Student: A phenylalanine sits on a strand at this site, next to a short helix and near a glycine-rich tail. The target is a MoaD/ThiS family protein from the TACK group, and the binder is a nanobody.

Target sequence: MPKVNVNYFANLRELMGVREEKYKVKEGTTLADLLLTHIPNKHPKVSERWKIQVFEIEGGEIKYERDGTPSLKYLVLINGISYTSIREGKKRPGLRYKLKDGDDISILPPVGGG

Starting binder: EVQLVESGGGLVQPGGSLRLSCAASGFTSGLSLDYWVRQAPGKGLEWVSEISQDGSTIKYPDSVKGRFTISRDNAKNTLYLQMNSLRPEDTAVYYCAKIVITSGGRIFEYRGQGTLVTVSS

The two are predicted to dock like this:
């Protein structure tokens, strides 16, 4: 089972109460699964605030892209590389990136404005 | 030669106000997030405010919301924290901090040496 490390930055450290934590997940678990399910399930007291802070919200619900993955407000790096830039062969899996043993996931508030 | 230098701390009575400043130097252009954290005696670090580089995103925890205001002056490379209605529980060393994300996706986090705020009657 892959073991991954999740790092929280800035206001997320206050929300989550820790700077980092480890997750042990099933083979085939995606980055989307980690963000939507594993993280909020480990922190039930703040799960709604997590949802509102990390995801784009439309009509009180998480906004989903046409490919069925959630739209993020926050930046996410996998081993120092934006999840949007990672390639598996000629494809970019985005949030469907399958977590690997030893992955280091960093979750940061928006920077540079927008 | 990257530096963050806090100032403006001191002793203040409950209900009083202080304005903290954080002068930044040695930073190159890029995406950044600026924020304030504090550490009360014998406690861990607590986030108290954050602001995006262009000022468009500002956040506060409930413990300070409505009393503290973060701002920045990009021409002076200076970050501010206006603290009003101060309470004894706001007593802490206050640090400014900056996250910088390079074009390659590397994350650098910098923190100043802190300025002490004491709220006591």
């Amino acid at each position: 089972m892959p073991k991954v490390n999740v790092n929280y930055f800035a206001n997320l450290r206050e929300l989550m109460g820790v700077r980092e934590e480890k997750y042990k997940v099933k083979e085939g678990t995606t980055l989307a699964d980690l963000l939507l399910t594993h993280i909020p399930n480990k922190h039930p007291k703040v799960s709604e605030r997590w949802k509102i802070q990390v995801f784009e919200i439309e009509g009180g619900e998480i906004k989903y892209e046409r490919d069925g993955t959630p739209s993020l407000k926050y930046l996410v790096l996998i081993n120092g590389i934006s999840y949007t830039s990672i390639r598996e062969g000629k494809k970019r899996p985005g949030l469907r990136y399958k977590l690997k043993d030893g992955d280091d996931i960093s979750i940061l508030p928006p920077v540079g404005g927008g | 030669e990257v530096q963050l230098v806090e100032s403006g701390g001191g002793l203040v009575q409950p209900g009083g106000s202080l304005r903290l400043s954080c002068a930044a130097s040695g930073f190159t252009s890029g995406l950044s997030l600026d924020y304030w954290v504090r550490q009360a005696p014998g406690k861990g670090l607590e986030w108290v405010s954050e602001i995006s580089q262009d000022g468009s995103t500002i956040k506060y925890p409930d413990s300070v919301k409505g009393r503290f205001t973060i701002s920045r002056d990009n021409a002076k490379n200076t970050l501010y924290l206006q603290m009003n209605s101060l309470r004894p529980e706001d007593t802490a060393v206050y640090y400014c901090a900056k996250i910088v994300i390079t074009s390659g996706g590397r994350i650098f986090e910098y923190r100043g040496q802190g300025t002490l705020v004491t709220v006591s009657s």

How do they meet?

Tutor: Every structure and outcome here is computed, with no binding measurements behind it. Numbering runs sequentially along each chain, without an antibody scheme. That phenylalanine, target Phe9, lies against the binder's CDR3 loop. CDR1 covers target Pro109 and Val111, while CDR2 and framework Trp47 meet target Asn11. Each step makes a substitution in the parent, the best design so far.

Student: Binder Gln53, in CDR2, grazes target Gly112. Does Gln53 to Leu strengthen the binder's hold?

Tutor: No, predicted binding gets weaker. The variant has no reliable placement on the target, so contacts cannot tell us why.

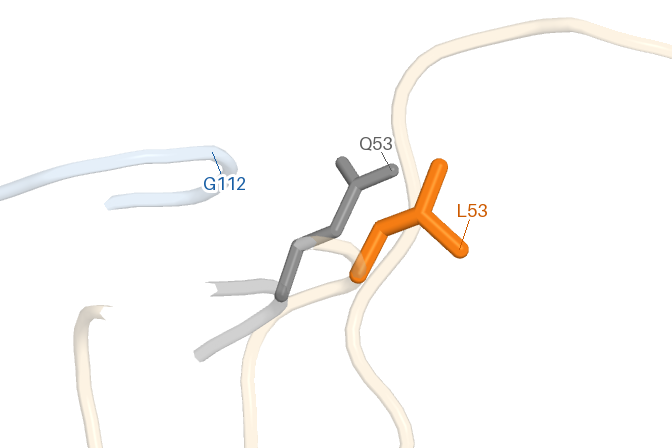
Binder Gln53 to Leu near target Gly112, with the old side chain gray, the new one orange and the target blue. Each close-up shows one of several predicted models, with close polar atoms joined by dashes; a bond that most other predictions lack is treated as absent in the text.

Student: Binder Ile99, in CDR3, rests on target Phe9. Does Ile99 to Leu impair binding?

Tutor: Yes, predicted binding is impaired, and the pose becomes uncertain. Leucine is the same size but branches farther from the backbone, which may suit the ring less well.

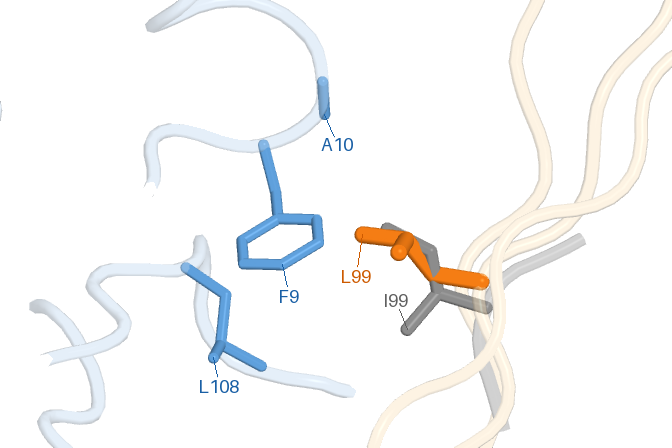
Binder Ile99 to Leu, with target Phe9, Ala10 and Leu108.

Student: Binder Ile107, in CDR3, lies against target Phe9, Leu77 and Leu108. Does the Ile107 to Val variant bind less or more avidly than the parent?

Tutor: Far less avidly, by prediction, with no dependable pose. Valine is a carbon shorter and probably cannot span this hydrophobic patch.

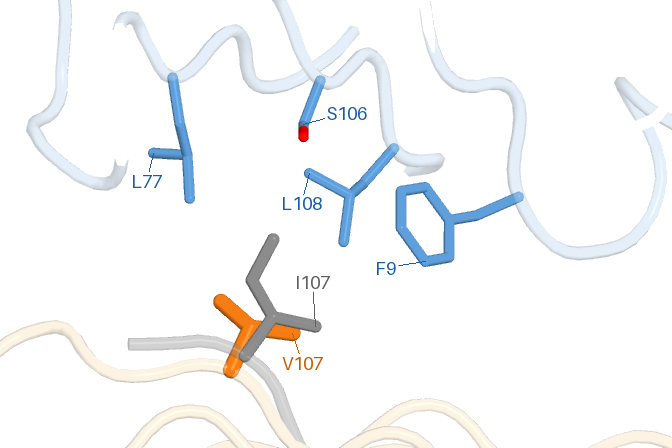
Binder Ile107 to Val, laid onto the parent's pose, with target Phe9, Leu77 and Leu108.

Student: Binder Leu33, in CDR1, touches target Pro109 and Val111. Is Leu33 to Ile beneficial, detrimental or neutral?

Tutor: Strongly detrimental in the prediction, which settles on no clear arrangement. A branch next to the backbone may fit poorly here.

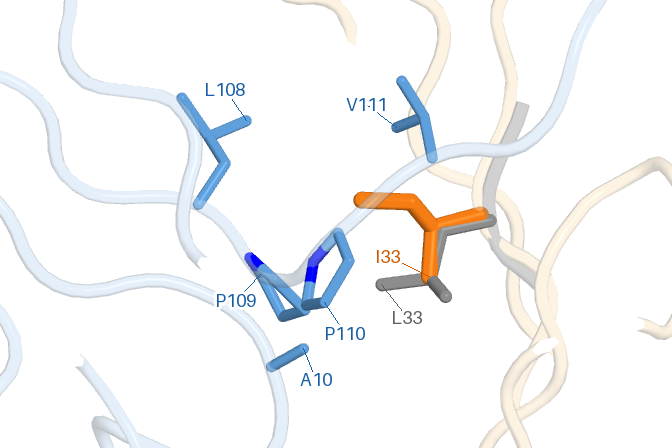
Binder Leu33 to Ile, with target Pro109, Pro110 and Val111.

Student: Binder Ser52, in CDR2, just brushes target Pro110. Does Ser52 to Gln make the association less stable?

Tutor: Yes, the modelled association becomes much less stable, and its geometry is uncertain. There may be too little room beside the target's tail for glutamine.

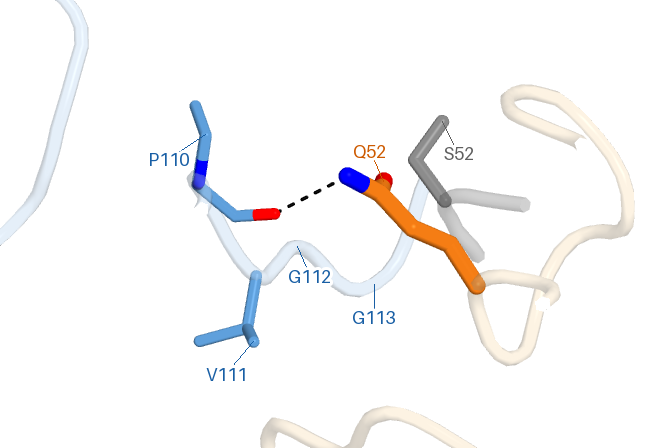
Binder Ser52 to Gln, with target Pro110, Val111 and Gly112.

Student: Binder Arg106, in CDR3, has only a glancing contact with target Gly80. Does Arg106 to Leu strengthen the hold?

Tutor: No, predicted binding gets much weaker, with no trustworthy pose. So faint an original contact does not explain a loss this large.

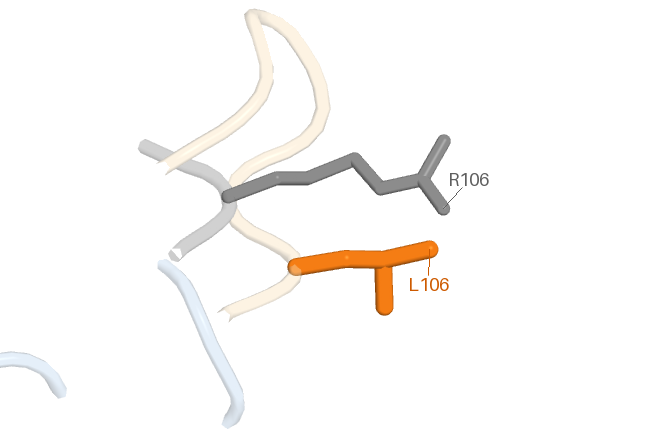
Binder Arg106 to Leu, with no target residue near enough to draw.

Student: Back to binder Ser52, at the edge of target Pro110. Does Ser52 to Gly impair binding?

Tutor: Yes, predicted binding is badly impaired, and the binder's placement is unclear. Crowding cannot explain both glycine and glutamine. Perhaps serine is small enough to fit while still helping the loop keep its shape.

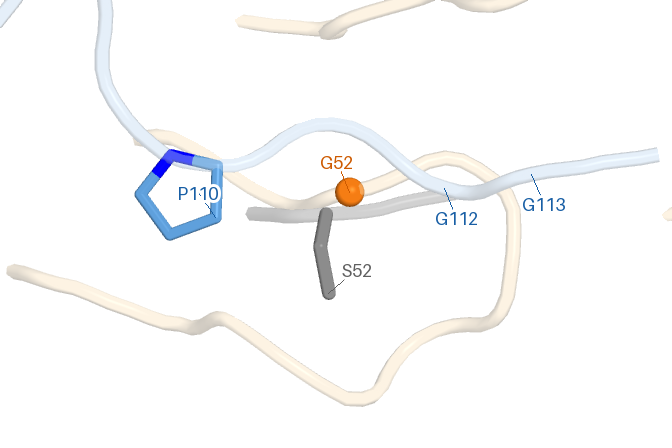
Binder Ser52 to Gly, with target Pro110, Gly112 and Gly113.

Student: Binder Ile101, in CDR3, sits against target Leu108 and Val111. Does the Ile101 to Met variant bind less or more avidly?

Tutor: It is expected to bind far less avidly. No reliable complex emerges, but flexible methionine may fill this space less snugly than compact isoleucine.

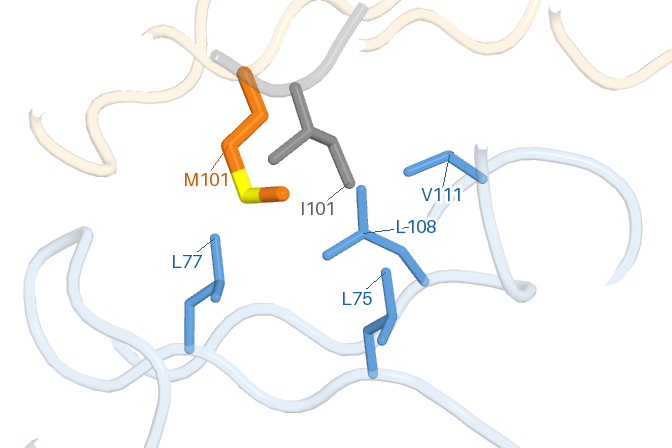
Binder Ile101 to Met, with target Leu75, Leu108 and Val111.

Student: Binder Gly105, in CDR3, skims target Leu77 and Gly80. Choose a label for Gly105 to Met: beneficial, detrimental or neutral.

Tutor: Detrimental, by a wide computed margin, and the pose is unresolved. The loop may need glycine's backbone freedom, or lack space for a side chain.

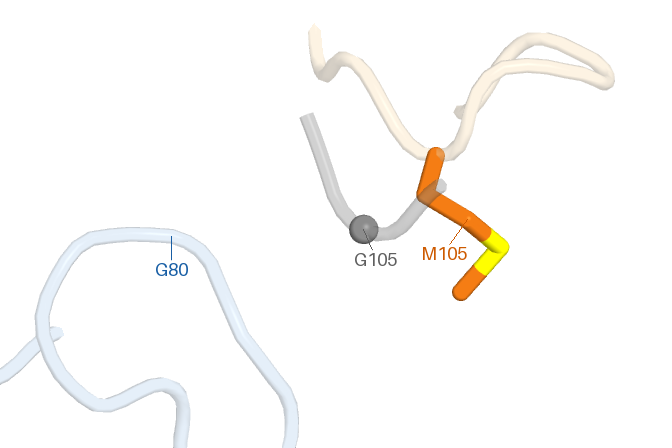
Binder Gly105 to Met, laid onto the parent's pose, with target Gly80.

Student: Binder Glu50, in CDR2, hydrogen-bonds to the backbone of target Asn11 and leans on that residue and Pro109. Does Glu50 to Gln destabilize the association?

Tutor: Yes, the predicted association is far less stable, with no well-defined pose. Glutamine keeps the length but loses the charge, which suggests that the carboxylate matters as a hydrogen-bond acceptor.

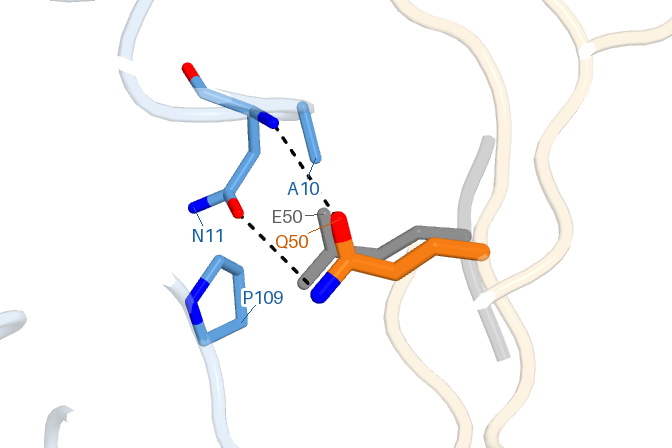
Binder Glu50 to Gln, with target Ala10, Asn11 and Pro109.

Student: At that same binder position facing target Asn11, does Glu50 to Asp strengthen the hold?

Tutor: No, predicted binding gets weaker, and the placement is again doubtful. Aspartate keeps the charge but is shorter, so the position probably needs reach as well.

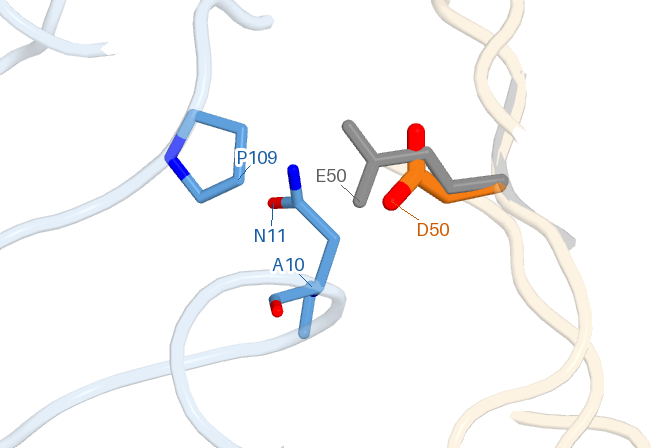
Binder Glu50 to Asp, laid onto the parent's pose, with target Ala10, Asn11 and Pro109.

Student: Binder Leu31, in CDR1, contacts target Val111. Does Leu31 to Tyr impair binding?

Tutor: Yes, severely in the prediction, leaving no credible pose. A bulky ring with a polar tip may match that small hydrophobic contact poorly.

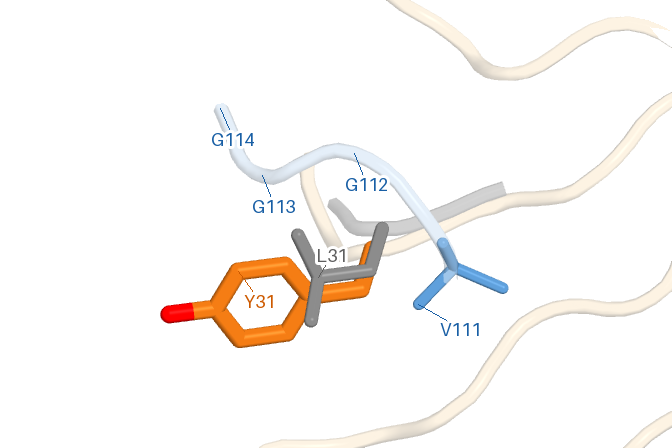
Binder Leu31 to Tyr, with target Val111 through Gly114.

Student: The parent is still the starting design, where Thr57 in CDR2 makes no consistent target contact. Does the Thr57 to Tyr variant bind less or more avidly?

Tutor: More avidly, by prediction, and it becomes the parent. Tyr57 hydrogen-bonds to target Asn11 and Tyr74 and lies against Pro109 and Pro110. It probably bridges a gap that threonine cannot, offering a ring to the prolines and a hydroxyl to polar partners. Elsewhere, binder Trp47 gains a backbone hydrogen bond with target Glu14, binder Glu50 adds a hydrogen bond to target Asn11, and binder Lys59 meets target Gln53.

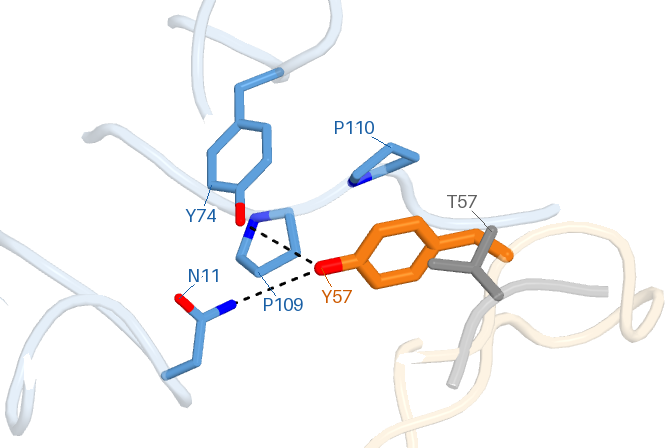
Binder Thr57 to Tyr, with target Asn11, Tyr74, Pro109 and Pro110.

Student: With Tyr57 in place, binder Ile107 still covers target Phe9, Leu77 and Leu108. Is Ile107 to Val beneficial, detrimental or neutral in this parent?

Tutor: Detrimental, as computed. This time there is a pose to read: valine keeps target Phe9 but loses both leucines. That supports the idea that it is too short for the patch.

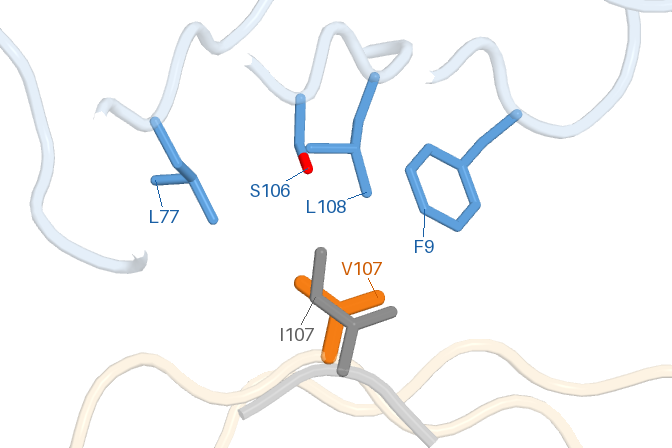
Binder Ile107 to Val, with target Phe9, Leu77, Ser106 and Leu108.

Student: On that same hydrophobic patch, does binder Ile107 to Tyr make the association less stable?

Tutor: Yes, much less stable in the prediction. Tyrosine keeps target Phe9 and Leu77 and touches and hydrogen-bonds to Ser106, but loses Leu108. Binder Trp47 loses its backbone bond with target Glu14, and binder Glu109 loses its contact with target Phe9 and a salt bridge to Arg19. Accommodating the ring may shift the binder, costing more than the new bond returns.

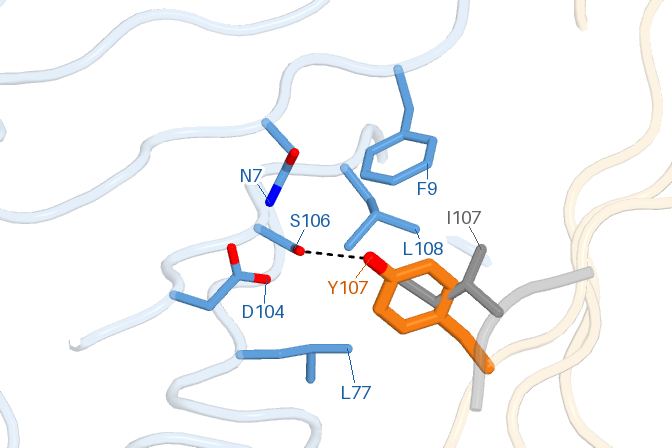
Binder Ile107 to Tyr, with target Phe9, Leu77, Ser106 and Leu108.

Student: The binder's Gln53 now rests against target Gly113. Does Gln53 to Glu strengthen the hold?

Tutor: No, predicted binding gets weaker. The glutamate finds no lasting target contact, and binder Glu109 loses its salt bridge to target Arg19. Since leucine also does worse, a neutral polar side chain may best suit the tail's exposed backbone.

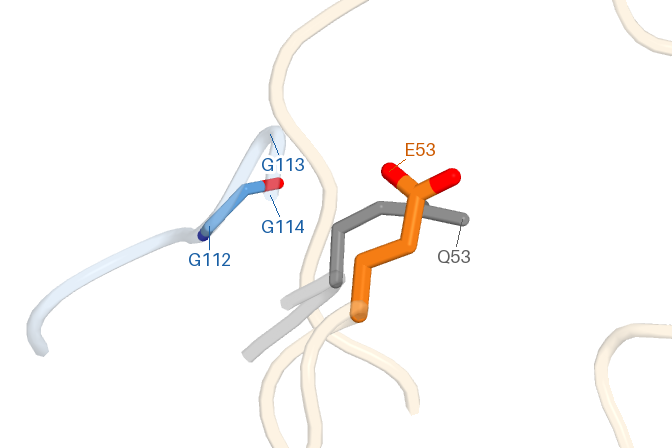
Binder Gln53 to Glu, with target Gly112, Gly113 and Gly114.

Student: Binder Lys59, in CDR2, touches the target's Asn11 and Gln53. Does Lys59 to Phe impair binding?

Tutor: No, it greatly improves predicted binding, and Phe59 joins Tyr57 in the parent. The ring keeps target Asn11 and gives up target Gln53, while binder Trp47 gains packing against target Ala10, Arg13 and Glu14. Binder Glu50 loses contact with target Pro109, as does binder Ile107 with target Leu108. The benefit may be indirect, with a rigid ring helping to seat Trp47 against the helix.

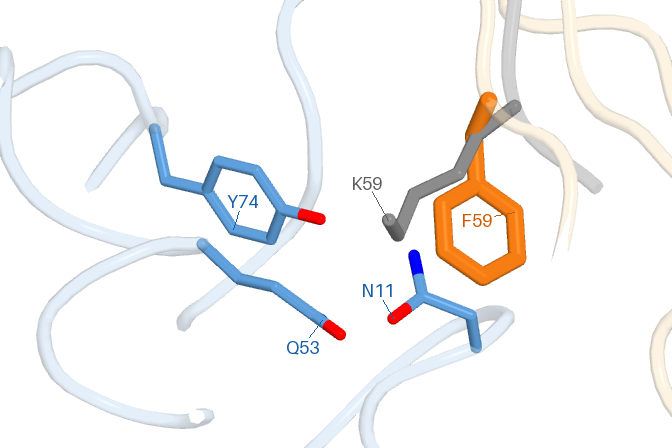
Binder Lys59 to Phe, with target Asn11, Gln53 and Tyr74.

Student: Binder Glu50 now sits against target Asn11, hydrogen-bonded to its backbone and side chain. Does the Glu50 to Tyr variant bind less or more avidly?

Tutor: Far less avidly, the prediction says, and no dependable pose remains. Tyrosine is bulky and uncharged. Like glutamine and aspartate, it probably cannot reproduce glutamate's bonding to Asn11.

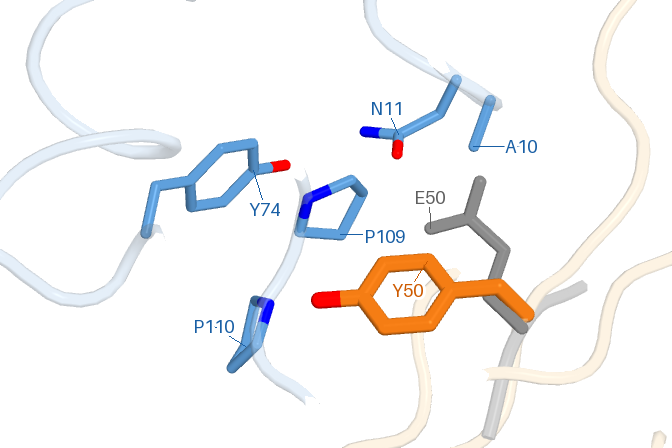
Binder Glu50 to Tyr, with target Asn11, Tyr74 and Pro109.

Student: Binder Leu33 still meets target Pro109 and Val111. Which label fits Leu33 to Ile in this parent: beneficial, detrimental or neutral?

Tutor: Detrimental, by prediction. Isoleucine keeps the same partners, and binder Ile107 regains target Leu108, but binder Leu31 loses target Gly112. These small shifts do not clearly explain the result, though both parents favor leucine.

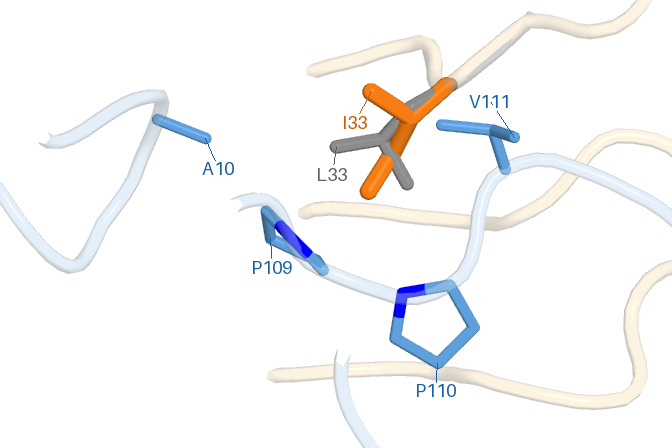
Binder Leu33 to Ile, with target Ala10, Pro109 and Val111.

Student: Which design comes out best overall?

Tutor: The one carrying Thr57 to Tyr and Lys59 to Phe. It is predicted to bind far better than the start, with a confidently modelled interface.

Its sequence: EVQLVESGGGLVQPGGSLRLSCAASGFTSGLSLDYWVRQAPGKGLEWVSEISQDGSYIFYPDSVKGRFTISRDNAKNTLYLQMNSLRPEDTAVYYCAKIVITSGGRIFEYRGQGTLVTVSS

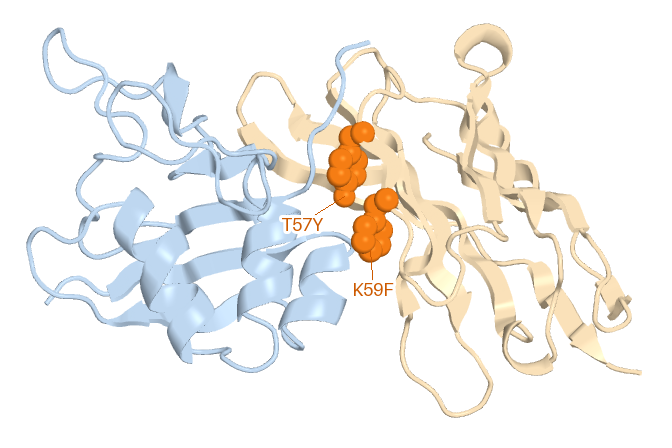
The whole final complex, with the target pale blue, the binder pale orange and the side chains that differ from the start as orange spheres.

Student: What does this target want from a binder?

Tutor: The predictions favor surrounding target Asn11 with CDR2 side chains. That means glutamate at binder position 50 for hydrogen bonding, tyrosine at 57 to link Asn11 with target Tyr74 and the prolines, and phenylalanine at 59, with framework Trp47 against the helix.

They also favor closely fitted aliphatic side chains on the hydrophobic surface: binder Ile99 and Ile107 on target Phe9, binder Ile101 on target Leu108 and Val111, and binder Leu31 and Leu33 along the start of the tail. Binder Glu109 forms a salt bridge with target Arg13, although no step tests it or Trp47 directly.

The predictions argue against changing the length or charge of binder Glu50, or resizing or rebranching those leucines and isoleucines, even conservatively. They favor keeping binder Ser52, Gln53, Gly105 and Arg106 too, despite their light contacts, though many of these substitutions are tested only in the starting design. Both predicted gains come from placing aromatic rings near target Asn11 while keeping the glutamate that bonds to it.